# Fitting a nanobody to a phosphopantetheine-binding protein

A surface that mixes oily and charged side chains poses two chemical problems at once. Its hydrocarbon has to be shielded from water, yet any charge buried along the way needs a partner to replace the water it loses. The largely helical site on this phosphopantetheine-binding protein is such a surface, with leucine and isoleucine lying among acidic, basic and neutral polar residues.

Target sequence: MNEQAFANELAKLLEVTVDQLHVDAALGHFDNWDSLTQISVLALVRDQYQRTLSNDVFDKIATYGELLASINEAGSEGKRK

The binder is a nanobody (VHH) of 121 residues, whose framework carries the loops CDR1, CDR2 and CDR3.

Starting sequence: QVQLQESGGGLVQAGGSLRLSCTYSGQISSIIAMGWFRQAPGKERETVATIRMSSGYTQYADAVKGRFTISRDNAKDTVYLEMNSLKPEDTAVYYCASITKDASGIYRRNWGQGTQVTVSS

Predicted complex (target, then binder):
Amino acid sequence: MNEQAFANELAKLLEVTVDQLHVDAALGHFDNWDSLTQISVLALVRDQYQRTLSNDVFDKIATYGELLASINEAGSEGKRK
Amino acid sequence: QVQLQESGGGLVQAGGSLRLSCTYSGQISSIIAMGWFRQAPGKERETVATIRMSSGYTQYADAVKGRFTISRDNAKDTVYLEMNSLKPEDTAVYYCASITKDASGIYRRNWGQGTQVTVSS
Repeated sequence: MNEQAFANELAKLLEVTVDQLHVDAALGHFDNWDSLTQISVLALVRDQYQRTLSNDVFDKIATYGELLASINEAGSEGKRK
Repeated sequence: QVQLQESGGGLVQAGGSLRLSCTYSGQISSIIAMGWFRQAPGKERETVATIRMSSGYTQYADAVKGRFTISRDNAKDTVYLEMNSLKPEDTAVYYCASITKDASGIYRRNWGQGTQVTVSS
């Protein structure tokens, strides 16, 4: 998937700058990282990147880099894209 | 834009029930998800329950599971929070919120005005 495009969309959802989404950024430190934003991320990933994340994915990850890894692993159902 | 209006708050005895309503209007086809949040005095705002608008999938904070139910009535453009077995620690201002994505791809978080729920012991 296109990581820069995803970073731009997530930054909009979080109301932050894309510079703040470095691989080690703790998602839980952003004021807007809550269940509504998480639902929106699931929808974004499904609709724009045709990948389905488990609803419990956010229980397993803490950083932006870990979120990216989960999205890339979800793309393995047929092939990486 | 989307507008949100809460109602149904009030004073209730511990063990009692209330139903909150959030009526939404405007560009409602842009709504991806809605939820209820609460903020008690001196505390951070916290998520209570959320609903994904496309599927009806719901999630709840651990503290309210089994006691609160979020639901949607499409005919009335309303999301509800049914609150049962209320406890004094449920005392807070309850806010309805939505996430929208418009046709231009712009995400917005929208908040209602809040409604006070007070649970006396």

Residues are numbered sequentially along each chain, with no antibody numbering scheme. All structures and changes in binding described here are computed predictions, and none comes from measurement. Each step makes one or more swaps in the binder and compares the result with the reference, the best design up to that point.

At the outset, the binder's Ala33, Thr50 and Arg52 gather around the target's Ile39, while its Phe37, Thr50, Ile99 and Arg109 surround the target's Leu36.

## Step 1: Arg109Gln

Arg109Gln, in CDR3, is predicted to diminish binding. The arginine forms a salt bridge with the target's Asp34, donates a hydrogen bond to its Thr37 and lies against its Leu36. Glutamine is shorter and neutral, so it cannot supply the salt bridge, which is a plausible cause. The variant's placement on the target is too uncertain to describe new contacts. Arg109 stays.

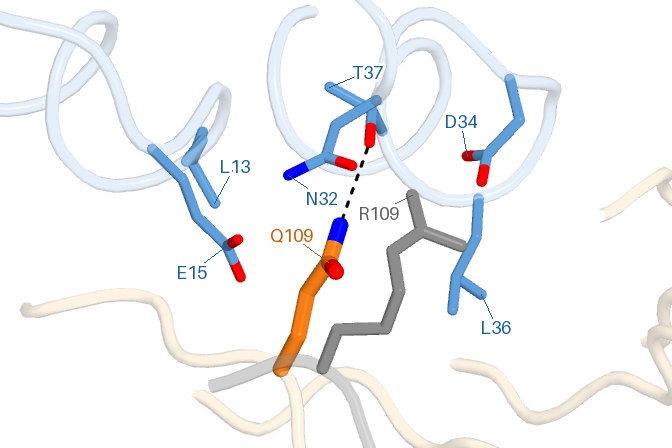
Arg109Gln near the target's Asp34, Leu36 and Thr37, with the old side chain in gray, the new one in orange and target residues in blue. Here and below, any dashes link polar atoms that lie close in one sampled model; the text counts only contacts that most of the models share.

## Step 2: Ile99Val

With Ile99Val, also in CDR3, predicted binding is essentially unchanged. Both side chains rest on the target's Leu36. Valine keeps isoleucine's branch at the beta carbon and is one carbon shorter, a loss this contact appears to tolerate. The reference retains Ile99.

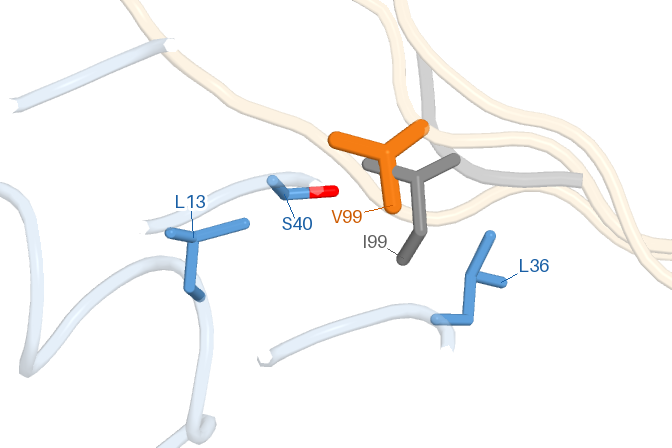
Ile99Val with the target's Leu13, Leu36 and Ser40.

## Step 3: Thr50Gln

The CDR2 swap Thr50Gln is predicted to diminish binding. Threonine nestles against the target's Ser35, Leu36 and Ile39, and the glutamine variant finds no reliable binding position. A longer side chain with a polar tip may be hard to accommodate in this close, mostly nonpolar space. Thr50 is kept.

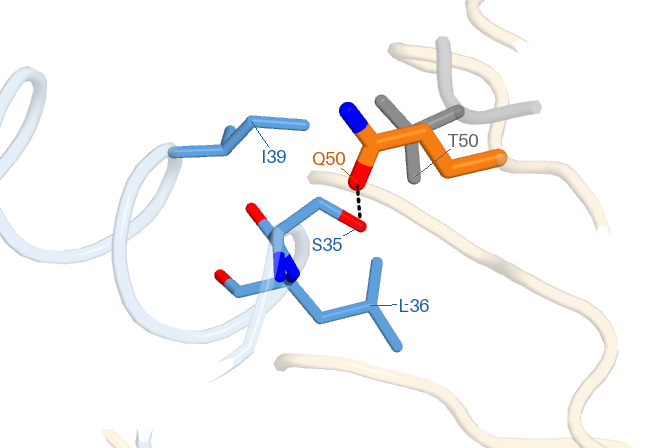
Thr50Gln beside the target's Ser35, Leu36 and Ile39.

## Step 4: Tyr107Leu

Tyr107Leu, in CDR3, is predicted to boost binding. Tyrosine rests only on the target's Leu13, whereas leucine also reaches its Glu9, Lys12 and Leu44. A branched aliphatic group probably fits better than a flat ring between the two target leucines and the hydrocarbon stems of their charged neighbors.

Contacts shift elsewhere too. The binder's Ile32 meets the target's Leu44, Thr50 gains a hydrogen bond to the target's Ser35, and Arg52 settles against the target's Ala43. Meanwhile, the binder's Ala33 leaves the target's Ile39, and Arg52 gives up a hydrogen bond to the target's Asn55. This variant becomes the reference.

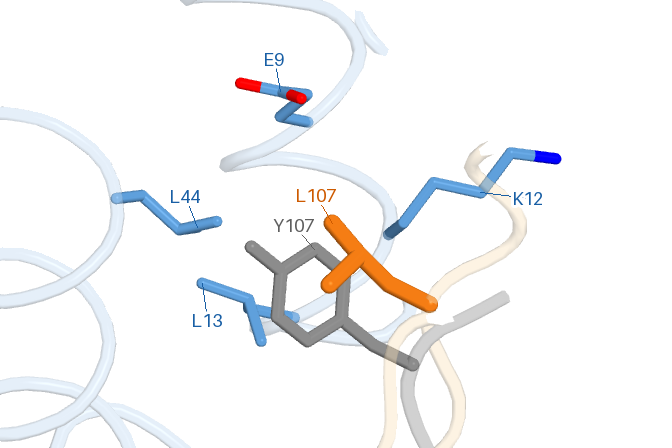
Tyr107Leu among the target's Glu9, Lys12, Leu13 and Leu44.

## Step 5: Thr50Gln/Arg109Tyr

Together, Thr50Gln/Arg109Tyr are predicted to diminish binding sharply. The pair removes the threonine that hydrogen-bonds to the target's Ser35 and the arginine that engages its Asp34 and Thr37. No dependable model of the complex emerges. Thr50Gln is already unfavorable alone in step 3, and tyrosine cannot make a salt bridge, but their shares of the loss cannot be separated. Neither is adopted.

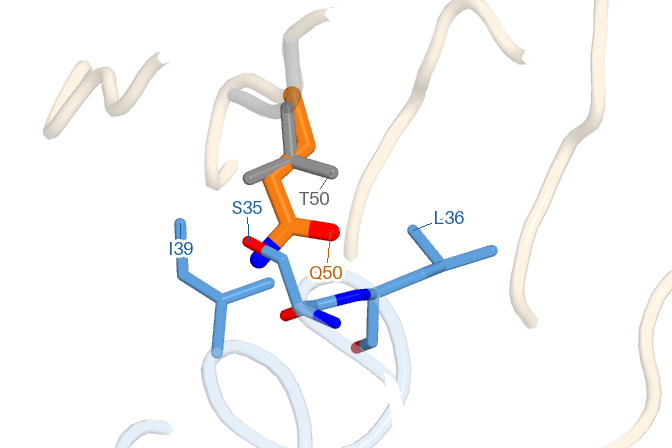
Thr50Gln near the target's Ser35, Leu36 and Ile39, with the variant superimposed on the earlier design's pose.

## Step 6: Arg52Ile

A boost in binding is predicted for Arg52Ile, in CDR2. Old and new side chains both lie against the target's Ile39 and Ala43, so the contacts alone do not explain the gain. Isoleucine may simply cover these nonpolar residues without bringing a charge along. In the starting design, Arg52 also sits near the target's Arg46, so relief of like-charge repulsion is another possibility. Ile52 enters the reference.

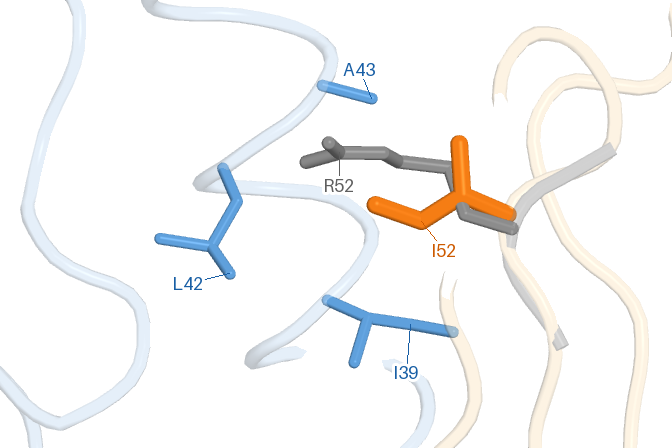
Arg52Ile with the target's Ile39, Leu42 and Ala43.

## Step 7: Thr50Arg/Ile51Val

The neighboring CDR2 swaps Thr50Arg/Ile51Val are predicted to diminish binding greatly. In the reference, Thr50 fits against the target's Ser35, Leu36 and Ile39, while Ile51 only grazes that Ile39. The variant has no well-defined bound position. Crowding by the long, charged arginine would agree with the glutamine results at position 50, although the valine may also contribute. Both swaps are dropped.

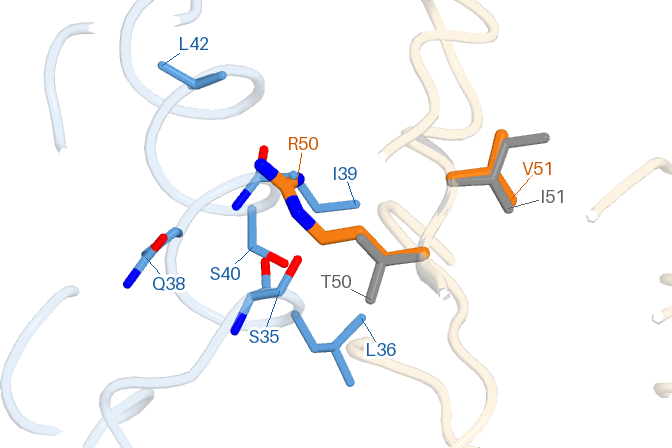
Thr50Arg/Ile51Val near the target's Ser35, Leu36 and Ile39, with the variant overlaid on the earlier design's pose.

## Step 8: Ile28Thr/Lys101Ile

Ile28Thr/Lys101Ile, in CDR1 and CDR3, is predicted to diminish binding by a wide margin. Position 28 makes no lasting contact with the target as either residue. Lys101, however, forms a salt bridge with the target's Glu9 and a hydrogen bond with its Gln48. Isoleucine can make neither and merely brushes the target's Leu44 and Gln48. Losing these polar bonds is the likelier cause, though an effect of Thr28 on loop shape is not excluded. The reference stands.

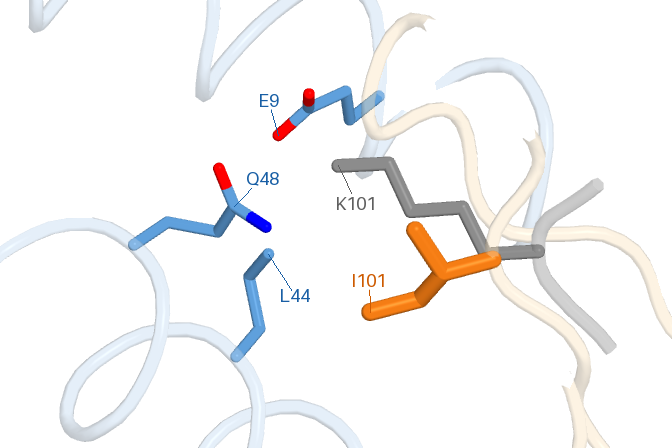
Lys101Ile with the target's Glu9, Leu44 and Gln48.

## Step 9: Ile32Val/Lys101His

For Ile32Val/Lys101His, the prediction is heavily diminished binding. In CDR1, the shorter valine loses isoleucine's hold on the target's Leu44 and only skims its Ser40 and Ala43. Histidine at 101 still hydrogen-bonds to the target's Gln48, but the salt bridge to its Glu9 is gone, as expected of a shorter, mostly uncharged side chain. Either loss could matter, and the bond to Gln48 does not rescue the pair. Neither swap is retained.

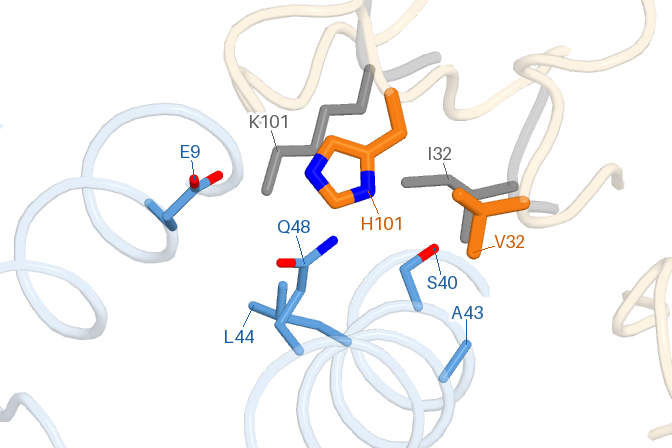
Ile32Val/Lys101His near the target's Glu9, Ser40, Ala43, Leu44 and Gln48.

## Step 10: Ile32Arg

On its own, Ile32Arg is predicted to diminish binding severely. Isoleucine's packing against the target's Leu44 gives way to a faint contact with its Asp47, and no salt bridge forms. The binder's Leu107 also slips off the target's Lys12. The swap seems to trade useful nonpolar contact for a charge without a firm partner. Ile32 remains.

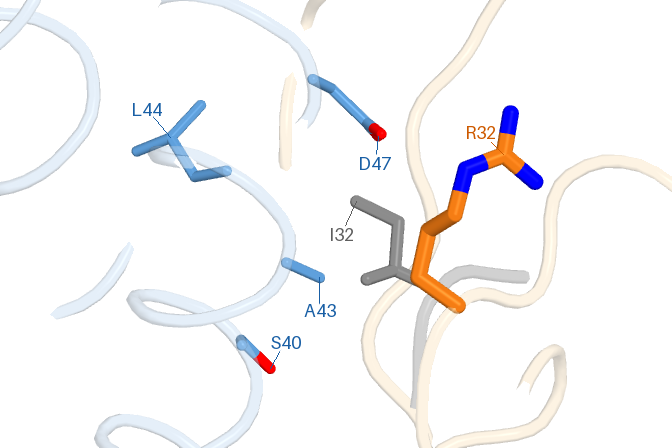
Ile32Arg beside the target's Ser40, Ala43, Leu44 and Asp47.

## Step 11: Tyr57Leu/Ser98His

Binding is predicted to diminish steeply with Tyr57Leu/Ser98His, in CDR2 and CDR3. Tyr57 spans the target's Ile39 and Asn55, but leucine keeps only the Asn55 contact. Position 98 has just a glancing contact with the target's Leu36 before and after, and the binder's Ile32 gains one with the target's Ser40. Reduced cover over Ile39 may be responsible, or the bulkier histidine may disturb the base of CDR3. The pair is set aside.

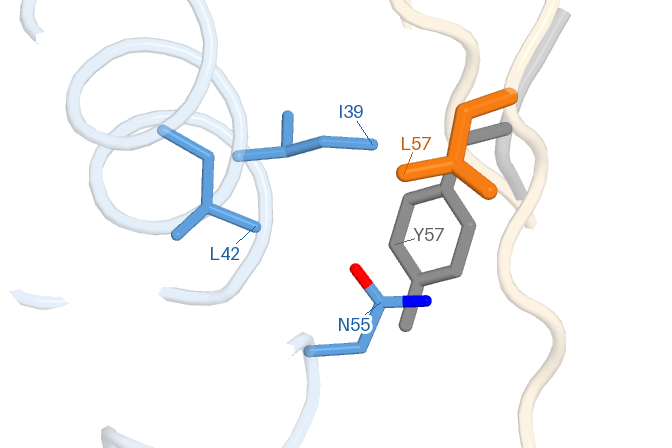
Tyr57Leu with the target's Ile39, Leu42 and Asn55.

## Step 12: Tyr57Trp/Ile99Leu

Tyr57Trp/Ile99Leu is predicted to diminish binding substantially. In this reference, Ile99 sits against the target's Leu13, Leu36 and Ser40, and Tyr57 against its Ile39 and Asn55. The variant cannot be placed with confidence, so its contacts offer no explanation. Both swaps preserve chemical class while altering shape, which suggests that fit matters at one or both positions. Tyr57 and Ile99 stay.

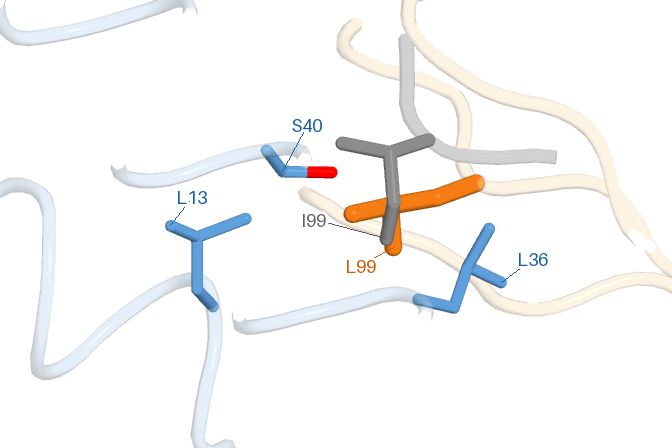
Ile99Leu near the target's Leu13, Leu36 and Ser40.

## Step 13: Leu107Trp

Leu107Trp is predicted to diminish binding. Tryptophan hydrogen-bonds to the target's Glu9 and still lies on its Lys12 and Leu13, but it misses the target's Leu44. The binder's Ile32 loses Leu44 as well. Like the original tyrosine, this ring fails to reach a nonpolar residue that leucine covers, and the new hydrogen bond apparently does not compensate. Leu107 is retained.

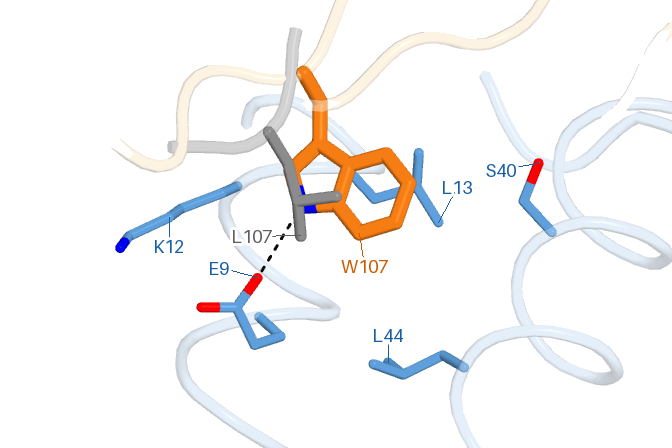
Leu107Trp among the target's Glu9, Lys12, Leu13 and Leu44.

## Step 14: Ser55Asp/Gln59Arg

The CDR2 pair Ser55Asp/Gln59Arg is predicted to boost binding. Serine has no persistent contact with the target, whereas aspartate lightly touches its oppositely charged Arg46. At position 59, arginine preserves glutamine's packing on the target's Ile39, while the hydrogen bond moves from the target's Ser35 to its Gln38. Charge complementarity and the longer reach of arginine may both help, but neither is tested alone. Both swaps join the reference.

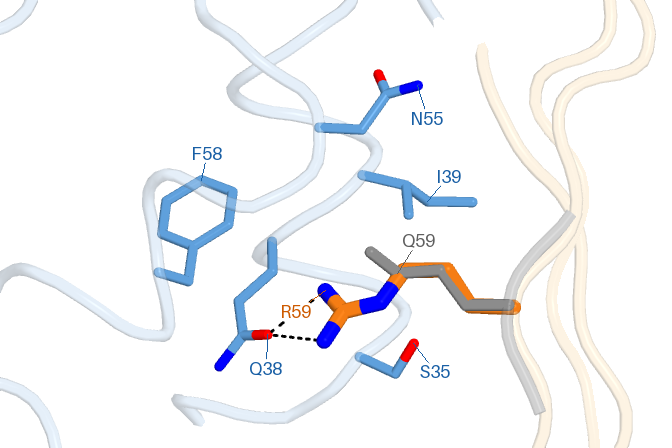
Gln59Arg with the target's Ser35, Gln38 and Ile39.

## Step 15: Met34Gly/Lys101Arg

Making Met34Gly/Lys101Arg, in CDR1 and CDR3, is predicted to boost binding. Methionine only brushes the target's Leu36 and Ile39, and glycine retains the faint Leu36 contact. Arginine keeps the salt bridge to the target's Glu9 but loses lysine's hydrogen bond to its Gln48. Alongside steps 8 and 9, this suggests that the charge pair is the more valuable interaction.

Elsewhere, the binder's Ile32 gains contact with the target's Ser40, and its Ile106 takes over from Leu107 against the target's Lys12. The loops may be settling differently, but the gain cannot be assigned to either swap. Both are carried forward.

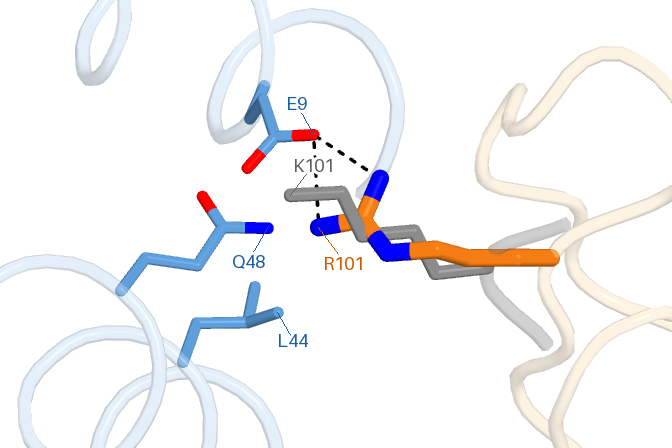
Lys101Arg near the target's Glu9, Leu44 and Gln48.

## Step 16: Ile99Leu

Made singly, Ile99Leu is predicted to diminish binding. Leucine keeps the target's Leu13 and Leu36 but loses its Ser40, and the binder's Ile106 comes away from the target's Lys12. Leucine has the same atoms as isoleucine but branches one carbon farther from the backbone. Since valine is tolerated in the starting design, beta branching may be what suits this position. The reference keeps Ile99.

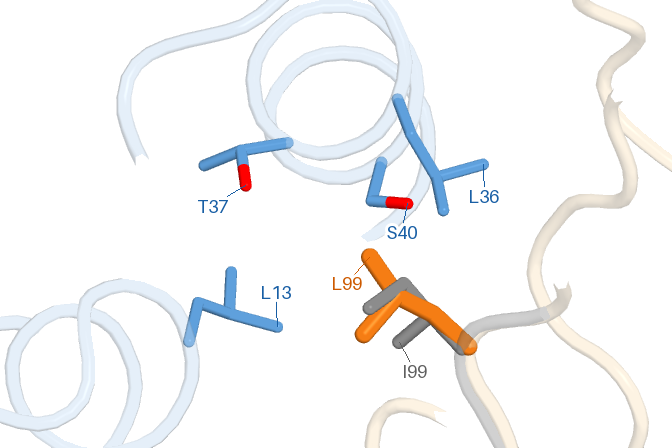
Ile99Leu with the target's Leu13, Leu36, Thr37 and Ser40.

## Step 17: Ser98Ala

Ser98Ala leaves predicted binding about where it is. Both small side chains make only marginal contact with the target's Leu36, so the serine hydroxyl seems to contribute little. The swap is not taken up.

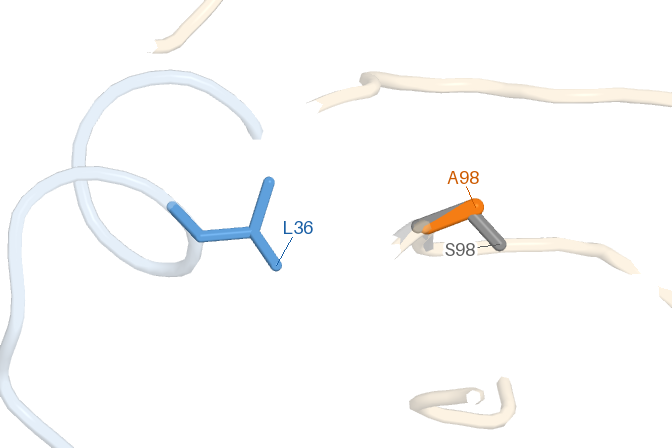
Ser98Ala beside the target's Leu36.

## Step 18: Leu107His

Diminished binding is predicted for Leu107His. Histidine hydrogen-bonds to the target's Glu9 and packs against its Glu9, Lys12 and Leu13, but gives up leucine's contact with the target's Leu44. Tyrosine, tryptophan and histidine all miss Leu44 and all fare worse than leucine, which points to aliphatic shape as the useful property here. Leu107 stays.

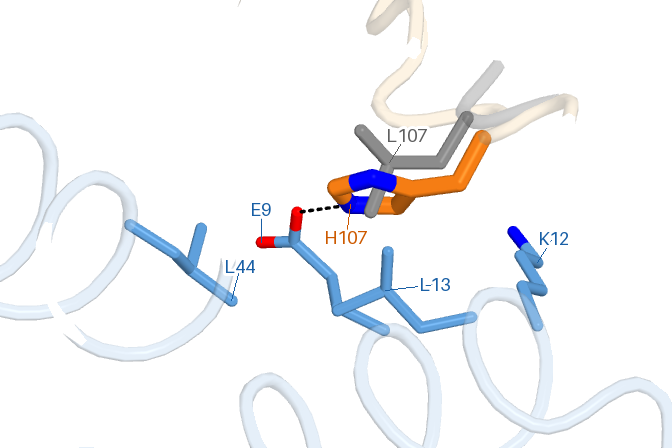
Leu107His among the target's Glu9, Lys12, Leu13 and Leu44.

## The resulting design

The best design overall is the reference from step 15, which carries Met34Gly/Arg52Ile/Ser55Asp/Gln59Arg/Lys101Arg/Tyr107Leu. It is predicted to bind far better than the starting design, and its interface is modelled with confidence. In this model, the binder's Asp55 forms a salt bridge with the target's Arg46.

Final sequence: QVQLQESGGGLVQAGGSLRLSCTYSGQISSIIAGGWFRQAPGKERETVATIIMSDGYTRYADAVKGRFTISRDNAKDTVYLEMNSLKPEDTAVYYCASITRDASGILRRNWGQGTQVTVSS

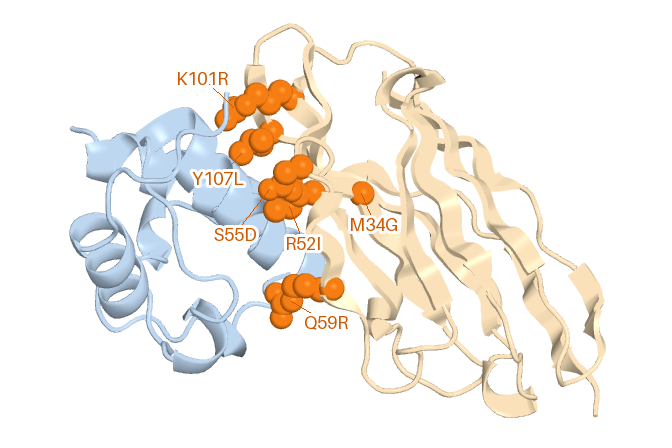
The whole final complex, with the target in pale blue, the binder in pale orange and side chains that differ from the start as orange spheres.

## What this target wants from a binder

The predictions favor closely fitted side chains over the target's nonpolar residues. On the binder, these are leucine at 107 against Leu13 and Leu44, beta-branched isoleucine at 99 against Leu13, Leu36 and Ser40, and isoleucine at 52 against Ile39 and Ala43. Compact Thr50 covers the target's Leu36 and Ile39 while hydrogen-bonding to its Ser35. The binder's Ile32 near the target's Ser40, Tyr57 over its Ile39, Leu42 and Asn55, and framework Phe37 on its Asp34 and Leu36 extend the packing.

Around this core, the predictions favor matched charges and polar partners: binder Arg109 for the target's Asp34, a positive side chain at 101 for its Glu9, Asp55 for its Arg46, and Arg59 for its Gln38. The evidence for positions 55, 57, 59 and 101 comes only from paired swaps and is less certain.

The predictions argue against long polar side chains at binder position 50, arginine at 32 or 52, leucine at 99, aromatic rings at 107, and loss of the positive charge at 109 or, probably, 101. In these models, an added hydrogen bond does not make up for lost nonpolar packing, and a charge serves best where an opposite charge lies within reach.